The target was an acyl carrier protein from Mumia.

Target sequence: MQTPPPSVVDEIASIVDQIIPTRDDGALNPSSSFVDDLRMERPALGELALAIEERFGVRVPEEALAGTVGDVVALVERELASG

Starting binder sequence: SRRRRREIVRRIIAAFRELFDRLRINDDPELRASLDRFIRLAEAGSGGALQQGRRLLRALHRRAAAQSEEGYEIFVEYRDIIRDELEELRREDQ

Folding the sequences together gives this model.
Amino acid sequence: MQTPPPSVVDEIASIVDQIIPTRDDGALNPSSSFVDDLRMERPALGELALAIEERFGVRVPEEALAGTVGDVVALVERELASG
Amino acid sequence: SRRRRREIVRRIIAAFRELFDRLRINDDPELRASLDRFIRLAEAGSGGALQQGRRLLRALHRRAAAQSEEGYEIFVEYRDIIRDELEELRREDQ
Repeated sequence: MQTPPPSVVDEIASIVDQIIPTRDDGALNPSSSFVDDLRMERPALGELALAIEERFGVRVPEEALAGTVGDVVALVERELASG
Repeated sequence: SRRRRREIVRRIIAAFRELFDRLRINDDPELRASLDRFIRLAEAGSGGALQQGRRLLRALHRRAAAQSEEGYEIFVEYRDIIRDELEELRREDQ
């Protein structure tokens, strides 16, 4: 089994930390829901999508942000691998 | 083609200018400088134009979101138009 480069998940976690401070939990894990767990509102979700697009060149539709950090990481990794 | 590229660039610039007007931010010197930088790179055919356009979108996002709910909704409308045109520019330059 070949592990994906750890930089994608680390980079997305860094972007999320820049957009929102984590107060009660310093760790971001792939099962975290952007909306339900991280409590991101629509402007923060929009900023996240644009930051990911700027960093990776991968368009993240707002619908993808209805899920978890892991869902978006997988989307980005898949798009980068298909290029 | 150079003609198609110029048309795409013209549409992006027009959309950015409309957005600046709608958000009432033409007086913001940092954002104006960022727009001017995009225009220079895009008209010169520079490979940096795409990244500068995305950078400008992100800066406009932050400004619009800080401004008001109405300002954010105006930004979202233009965001999608500009993102699509930036993708067209990317494909034309590839």

All structures described here were modeled, and every effect on binding should be read as a prediction drawn from them.

Round 1 introduced R54Y into the starting binder. R54, on helix 3, had formed a salt bridge with target E53 and rested against target E54. The variant was a far better predicted binder and became the template, the best design so far and the basis for further substitutions. Y54 hydrogen-bonded to E53 and lay against both glutamates, while binder L57 and A65 gained contact with target L50 and P43, respectively. A broad ring probably covered this surface better than a flexible, charged chain.

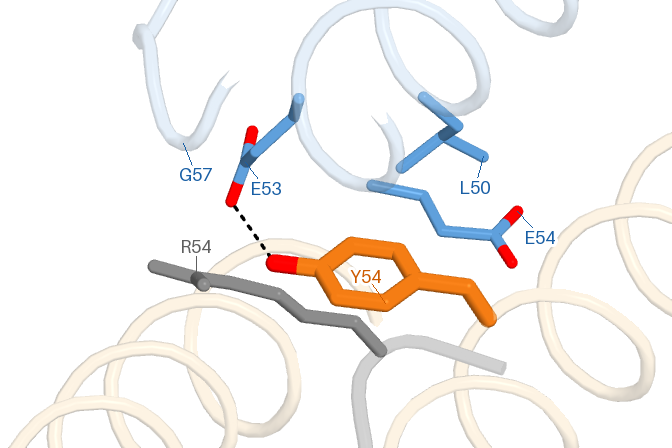
R54Y beside target L50, E53, E54 and G57, with the old side chain in gray, the new one in orange and target residues in blue. Throughout, dashed lines are the polar contacts of just the one model drawn; the text counts only contacts that most of the models share.

Round 2 combined Y54R/R62F. Y54 had engaged target E53 and E54, and R62, also on helix 3, had paired with target E47. The variant ranked far worse, and the template was kept. The restored arginine touched target E54 and G57 without bridging to E53, and F62 met E47 but could not complement its charge. Undoing the earlier gain was a likely cause, although R62F may have contributed.

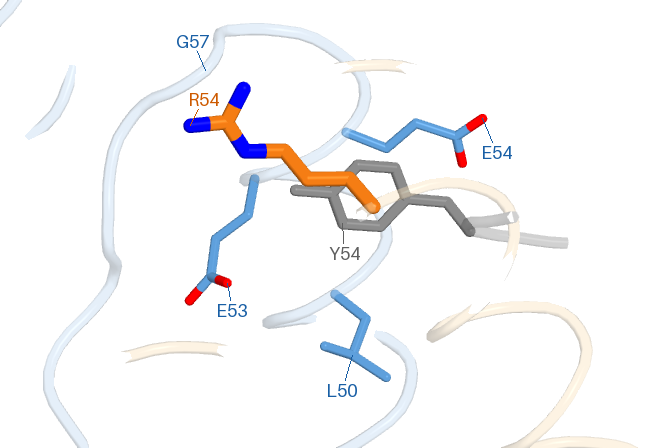
Y54R with target L50, E53, E54 and G57.

In round 3, R58Y replaced a helix 3 arginine that had bridged to target E47 and leaned on L50. The substitution was predicted to be very harmful and was discarded. Y58 contacted target L50 and A51 and hydrogen-bonded to E54, but the salt bridge was gone. A long cationic side chain may have been better suited to a position within reach of target E47 and E54.

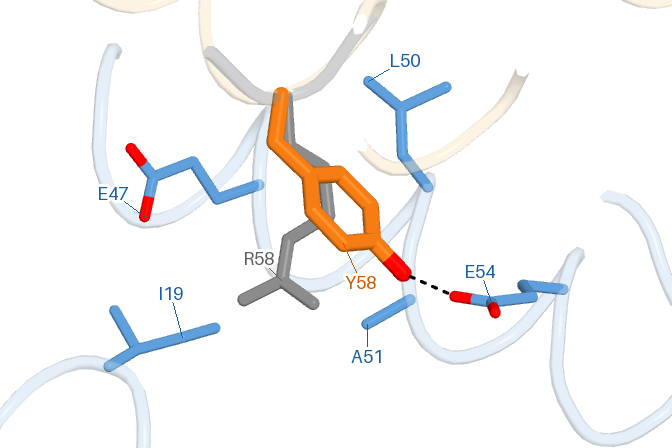
R58Y with target I19, E47, L50, A51 and E54.

Round 4 tested R79V on helix 4, where the arginine had lain against target L50. This variant underperformed in silico and was set aside. V79 only grazed L50, and the binder shifted, losing the hydrogen bonds from its Y54 to target E53 and from its H61 to the P43 backbone. The shift may have mattered more than the shorter side chain, perhaps because β-branched valine fitted the helix poorly.

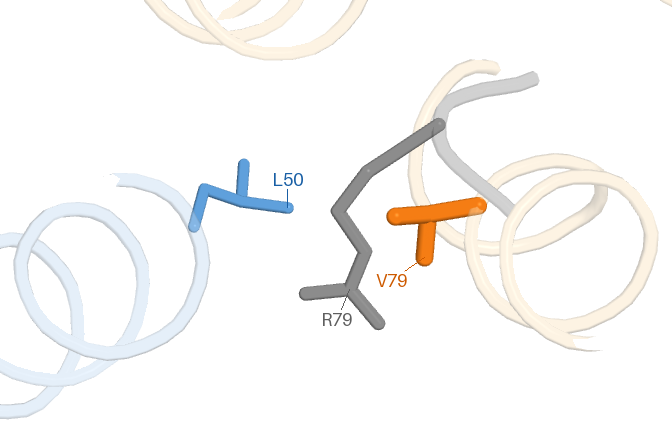
R79V with target L50.

Round 5 paired Y54N with A65W, altering the ring that covered target E53 and E54 and a helix 3 alanine that touched target P43. The result was a much poorer predicted binder, and the template stood. The complex could not be modeled with confidence, so no new contacts could be assigned. Loss of the ring and crowding near P43 were both plausible causes.

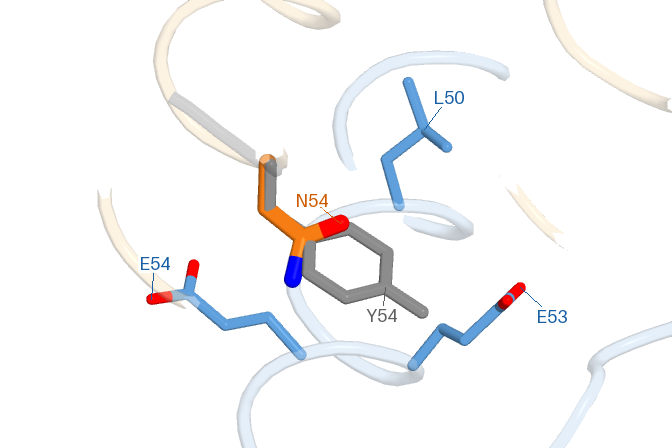
Y54N overlaid on the template's pose, with target L50, E53 and E54.

Round 6 introduced H61N/Q67R/E87F. H61 had touched target P43 and G46 and hydrogen-bonded to the P43 backbone, whereas Q67 had no persistent target contact. E87, on helix 4, had paired with target R59 but sat close to the like charge of E53. The combination outperformed the template in silico and replaced it. N61 kept the backbone hydrogen bond, R67 stayed out of the interface, and F87 spread across target E53 and the loop residues G57, V58 and R59. Binder E73 also gained a salt bridge with target R42, and binder R83 a hydrogen bond to the V60 backbone. Exchanging a repelled carboxylate for a ring may have helped, but no substitution was tested alone.

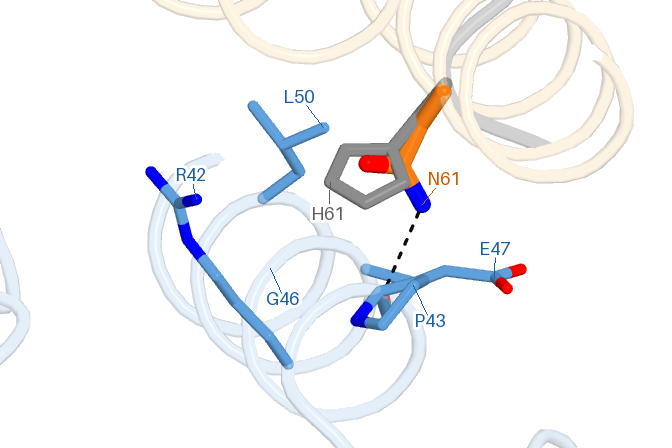
H61N with target R42, P43, G46, E47 and L50.

Round 7 examined Y54R/R83Q/F87Q. Y54 had covered target L50, E53 and E54, and F87 had covered E53 and the adjoining loop. R83, on helix 4, had lain along target L50 and R59, bridged to E53 and bonded to the V60 backbone. The variant ranked worse and was not retained. R54 formed a salt bridge with E53 and Q83 hydrogen-bonded to E53 and R59, but Q87 scarcely reached G57. These polar contacts apparently did not compensate for losing the rings and the interactions of R83.

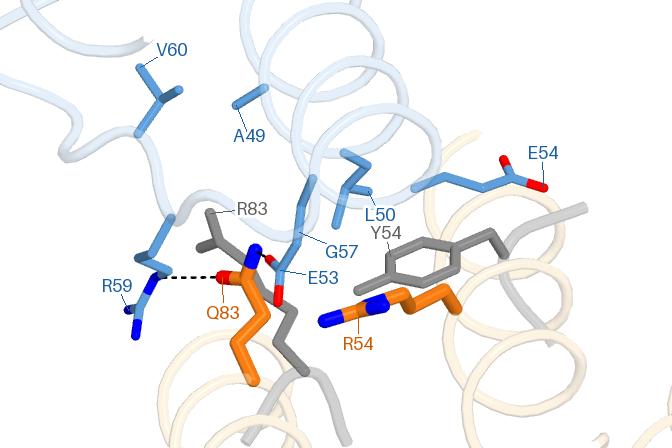
R83Q and Y54R with target A49, L50, E53, E54, G57, R59 and V60.

In round 8, R62N replaced the binder arginine that paired with target E47. The substitution was predicted to be tolerated, with essentially no change in rank, and the template was left as it was. N62 made only marginal contact with E47, suggesting that this salt bridge had contributed little.

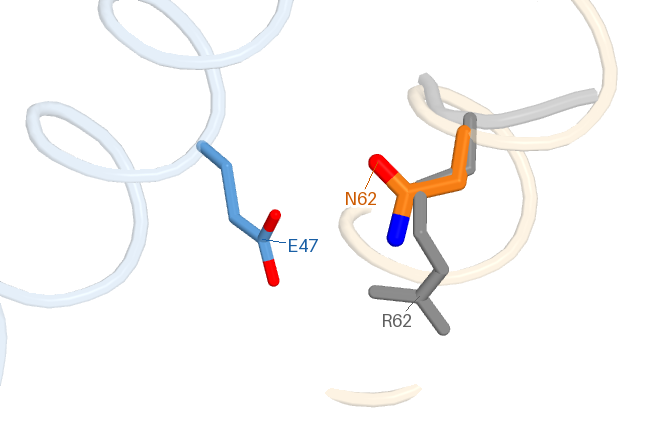
R62N with target E47.

Round 9 tested N61Y at the residue that hydrogen-bonded to the backbone of target P43. It was predicted to be highly damaging and was dropped. Y61 rested on P43 without that bond, and the links from binder E73 to target R42 and from binder R83 to V60 also disappeared. The larger ring probably prevented the binder from seating closely.

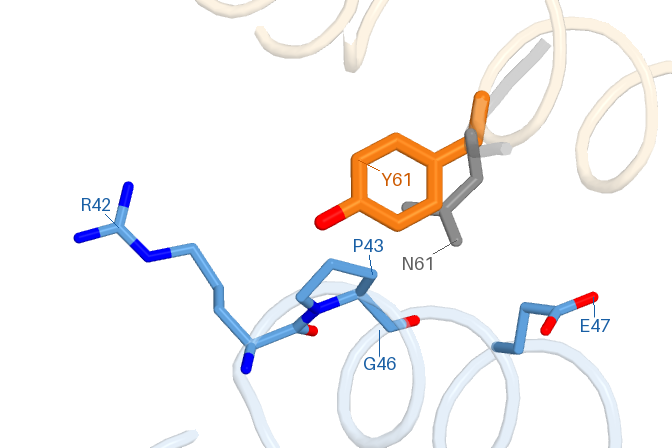
N61Y with target R42, P43, G46 and E47.

Round 10 combined Y54Q/V76N. Y54 had spanned target L50, E53 and E54, while V76, on helix 4, had only brushed target R42. The pair underperformed by a wide margin in silico, leaving the template in place. N76 remained peripheral, Q54 touched only target E54, and binder R90 lost its hydrogen bonds to the E53 and E54 backbone. The contact changes pointed mainly to position 54, though an effect of V76N could not be excluded.

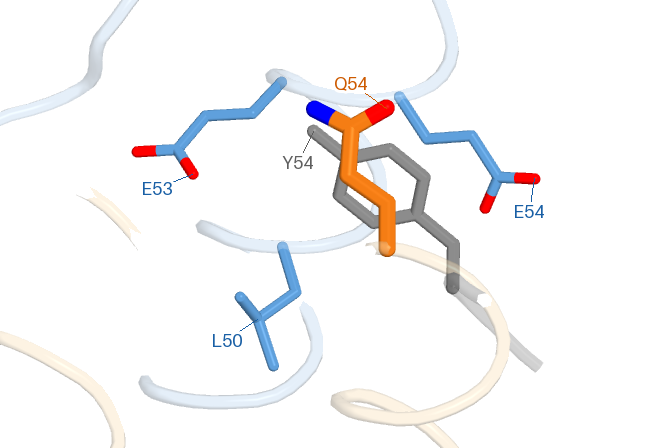
Y54Q with target L50, E53 and E54.

Round 11 introduced R24G/R79S. R24 lay in a binder loop with no lasting target contact, and R79 had rested on target L50. The variant was a better predicted binder and became the template. G24 remained outside the interface and S79 hardly touched L50. Binder R58 switched its salt bridge from target E47 to E54, and binder R62 also released E47. These contacts did not readily explain the gain. Given the result for R79V, either serine suited the position better than valine or R24G supplied the benefit.

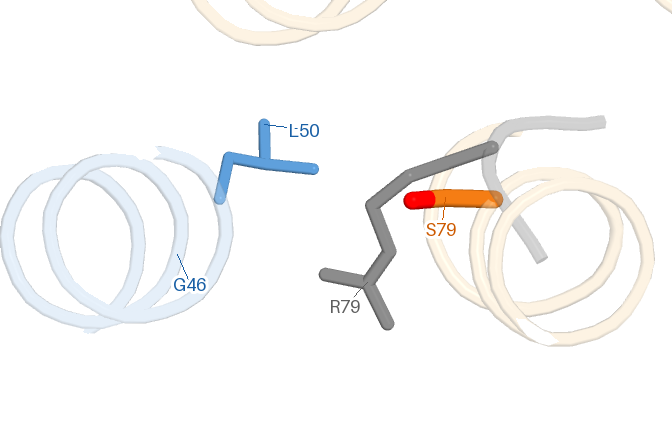
R79S with target G46 and L50.

Round 12 applied Y54R alone, replacing the ring over target L50, E53 and E54. The variant ranked far worse and was rejected. R54 retained contact only with target E54, and binder R90 again lost its backbone hydrogen bonds. This isolated substitution suggested that the tyrosine both covered the target helix and helped hold R90 against it.

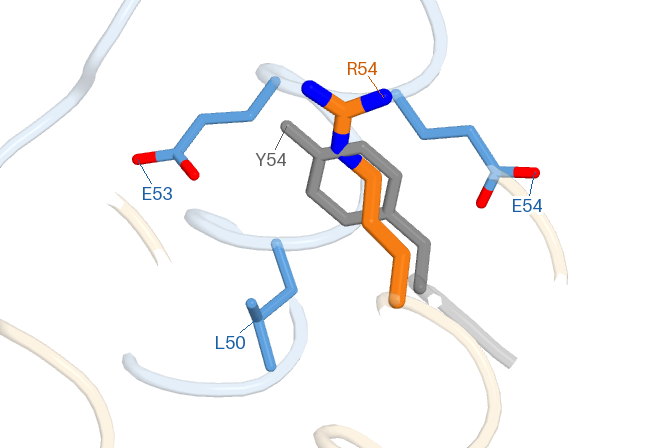
Y54R with target L50, E53 and E54.

Round 13 examined R58W/N61W/Y72V. R58 had contacted target L50 and bridged to E54, N61 had bonded to the P43 backbone, and Y72, on helix 4, had lain against R42 and P43. Together the substitutions were predicted to be very harmful, and none was kept. W58 met target E47 and L50 but gave up the salt bridge, and V72 nearly lost touch with R42. W61 preserved the backbone bond and contacted target R42, P43, G46 and E47, yet binder R83 lost its bond to V60, as it had with N61Y. Bulk at position 61 may again have disturbed the fit, although the three effects were not separable.

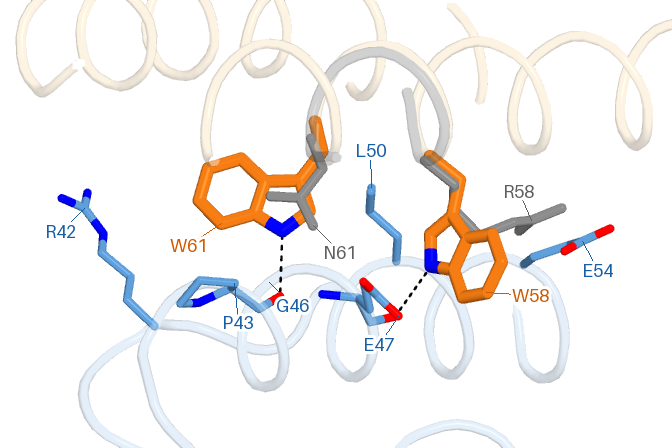
N61W and R58W with target R42, P43, G46, E47, L50 and E54.

In round 14, R58K/R83M/R90N replaced three binder arginines. R58 had paired with target E54, and R83 had engaged L50, E53, R59 and V60. R90, on helix 4, had touched G57 and hydrogen-bonded to the E53 and E54 backbone. The variant was a far poorer predicted binder and was not carried forward. No reliable binding arrangement emerged. Removing several guanidinium groups may have left the acidic target helix without enough partners.

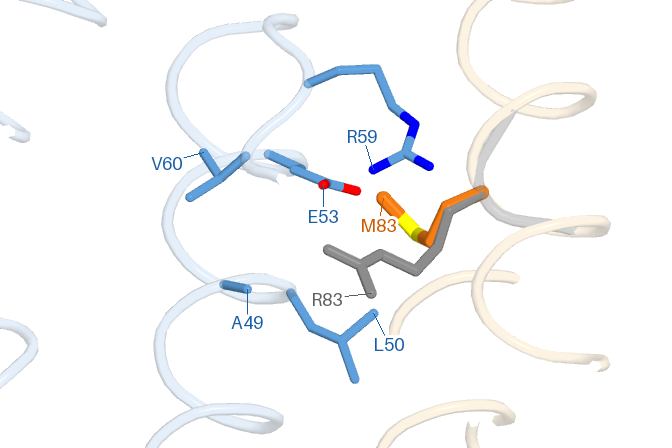
R83M overlaid on the template's pose, with target A49, L50, E53, R59 and V60.

Round 15 tested Y54E at the binder tyrosine covering target L50, E53 and E54. It was predicted to be severely damaging, and the template was retained. The new glutamate touched target E54 but lay close to the negative charge of E53, and binder R90 lost its backbone bonds. Repulsion probably compounded the loss of the ring, despite new salt bridges from binder R58 and R62 to target E47.

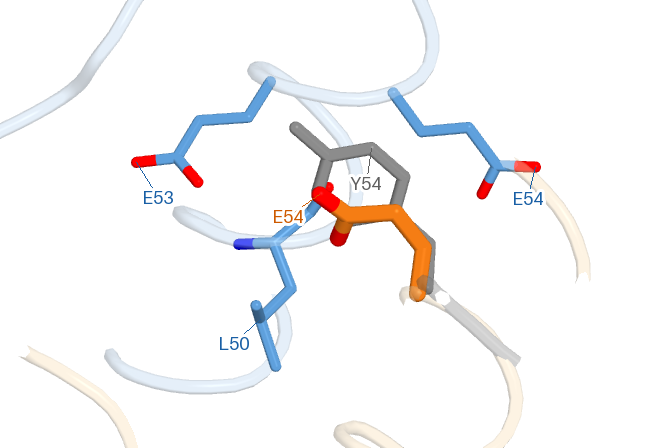
Y54E with target L50, E53 and E54.

Round 16 introduced A65M/Y72F/R83K. A65 had touched target P43, Y72 had contacted R42 and P43, and R83 had linked the E53 side chain with the V60 backbone. This variant ranked worse than the template and did not replace it. M65 and F72 preserved their predecessors' contacts, while K83 kept the salt bridge with E53 but not the bond to V60. Arginine may have been better able to serve both partners, though the other substitutions could also have carried a cost.

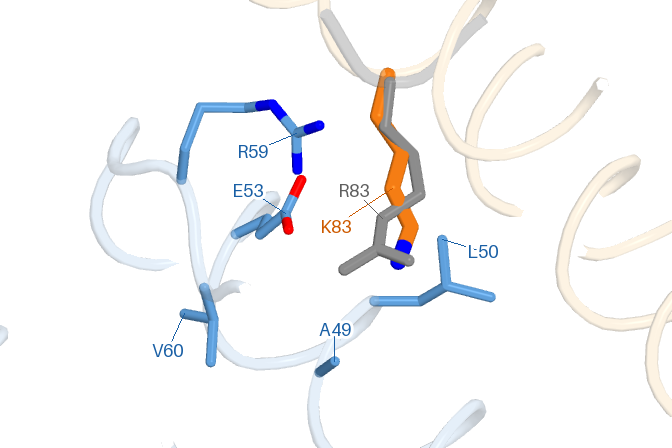
R83K with target A49, L50, E53, R59 and V60.

Round 17 combined R83F/R90A. R83 had engaged target L50, E53, R59 and V60, and R90 had bonded to the backbone at the end of the target helix. The variant greatly underperformed in silico and was discarded. F83 touched only E53, and A90 made no sustained contact. Neither could donate a side-chain hydrogen bond, which probably accounted for much of the loss.

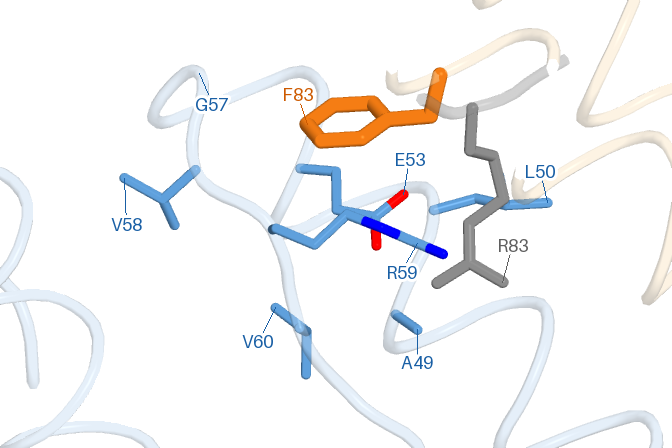
R83F with target A49, L50, E53, G57, V58, R59 and V60.

In round 18, F87Y altered the binder ring lying on target G57, V58 and R59. The substitution was predicted to be harmless but brought no clear gain, so F87 stayed. Y87 contacted the same loop residues, suggesting that the ring made the contact and the hydroxyl added little.

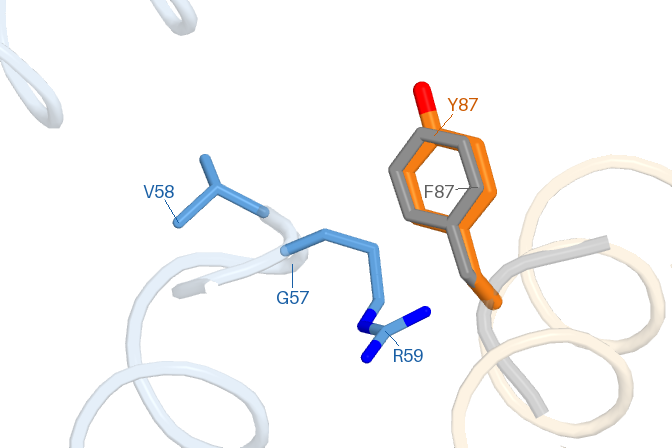
F87Y with target G57, V58 and R59.

The best design overall was the round 11 template, carrying R24G/R54Y/H61N/Q67R/R79S/E87F. It ranked far better than the starting binder, and its interface was predicted with confidence.

Final binder sequence: SRRRRREIVRRIIAAFRELFDRLGINDDPELRASLDRFIRLAEAGSGGALQQGYRLLRALNRRAAARSEEGYEIFVEYSDIIRDELFELRREDQ

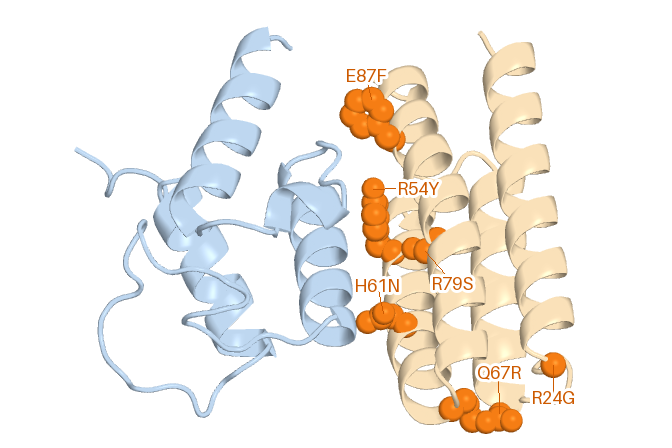
The final complex, with the target in pale blue, the binder in pale orange and side chains that differ from the start as orange spheres.

Overall, the predictions favored a binder whose helices 3 and 4 presented aromatic rings and arginines to the target surface from R42 to V60. The clearest preference was for tyrosine at binder position 54, over target L50, E53 and E54. Phenylalanine or tyrosine suited position 87, against the G57 to R59 loop. Arginine was favored at position 58, reaching target E47 or E54, and at position 83, joining E53 to the V60 backbone. R90 also bonded to the target backbone, although the evidence for positions 83 and 90 came only from combined substitutions. Position 61 appeared to suit a compact hydrogen-bond donor such as asparagine, facing the P43 backbone.

Around this core, binder L57 contacted target L50, A65 and Y72 lay against P43, E73 paired with R42, and D80 and D84 paired with R59. The salt bridge from position 62 appeared dispensable, and position 79 did not require arginine, although valine fared poorly there. The predictions argued against charged or small polar residues at position 54, large aromatics at positions 58 and 61, acidic side chains near target E53, and removing arginines that hydrogen-bonded to the target backbone.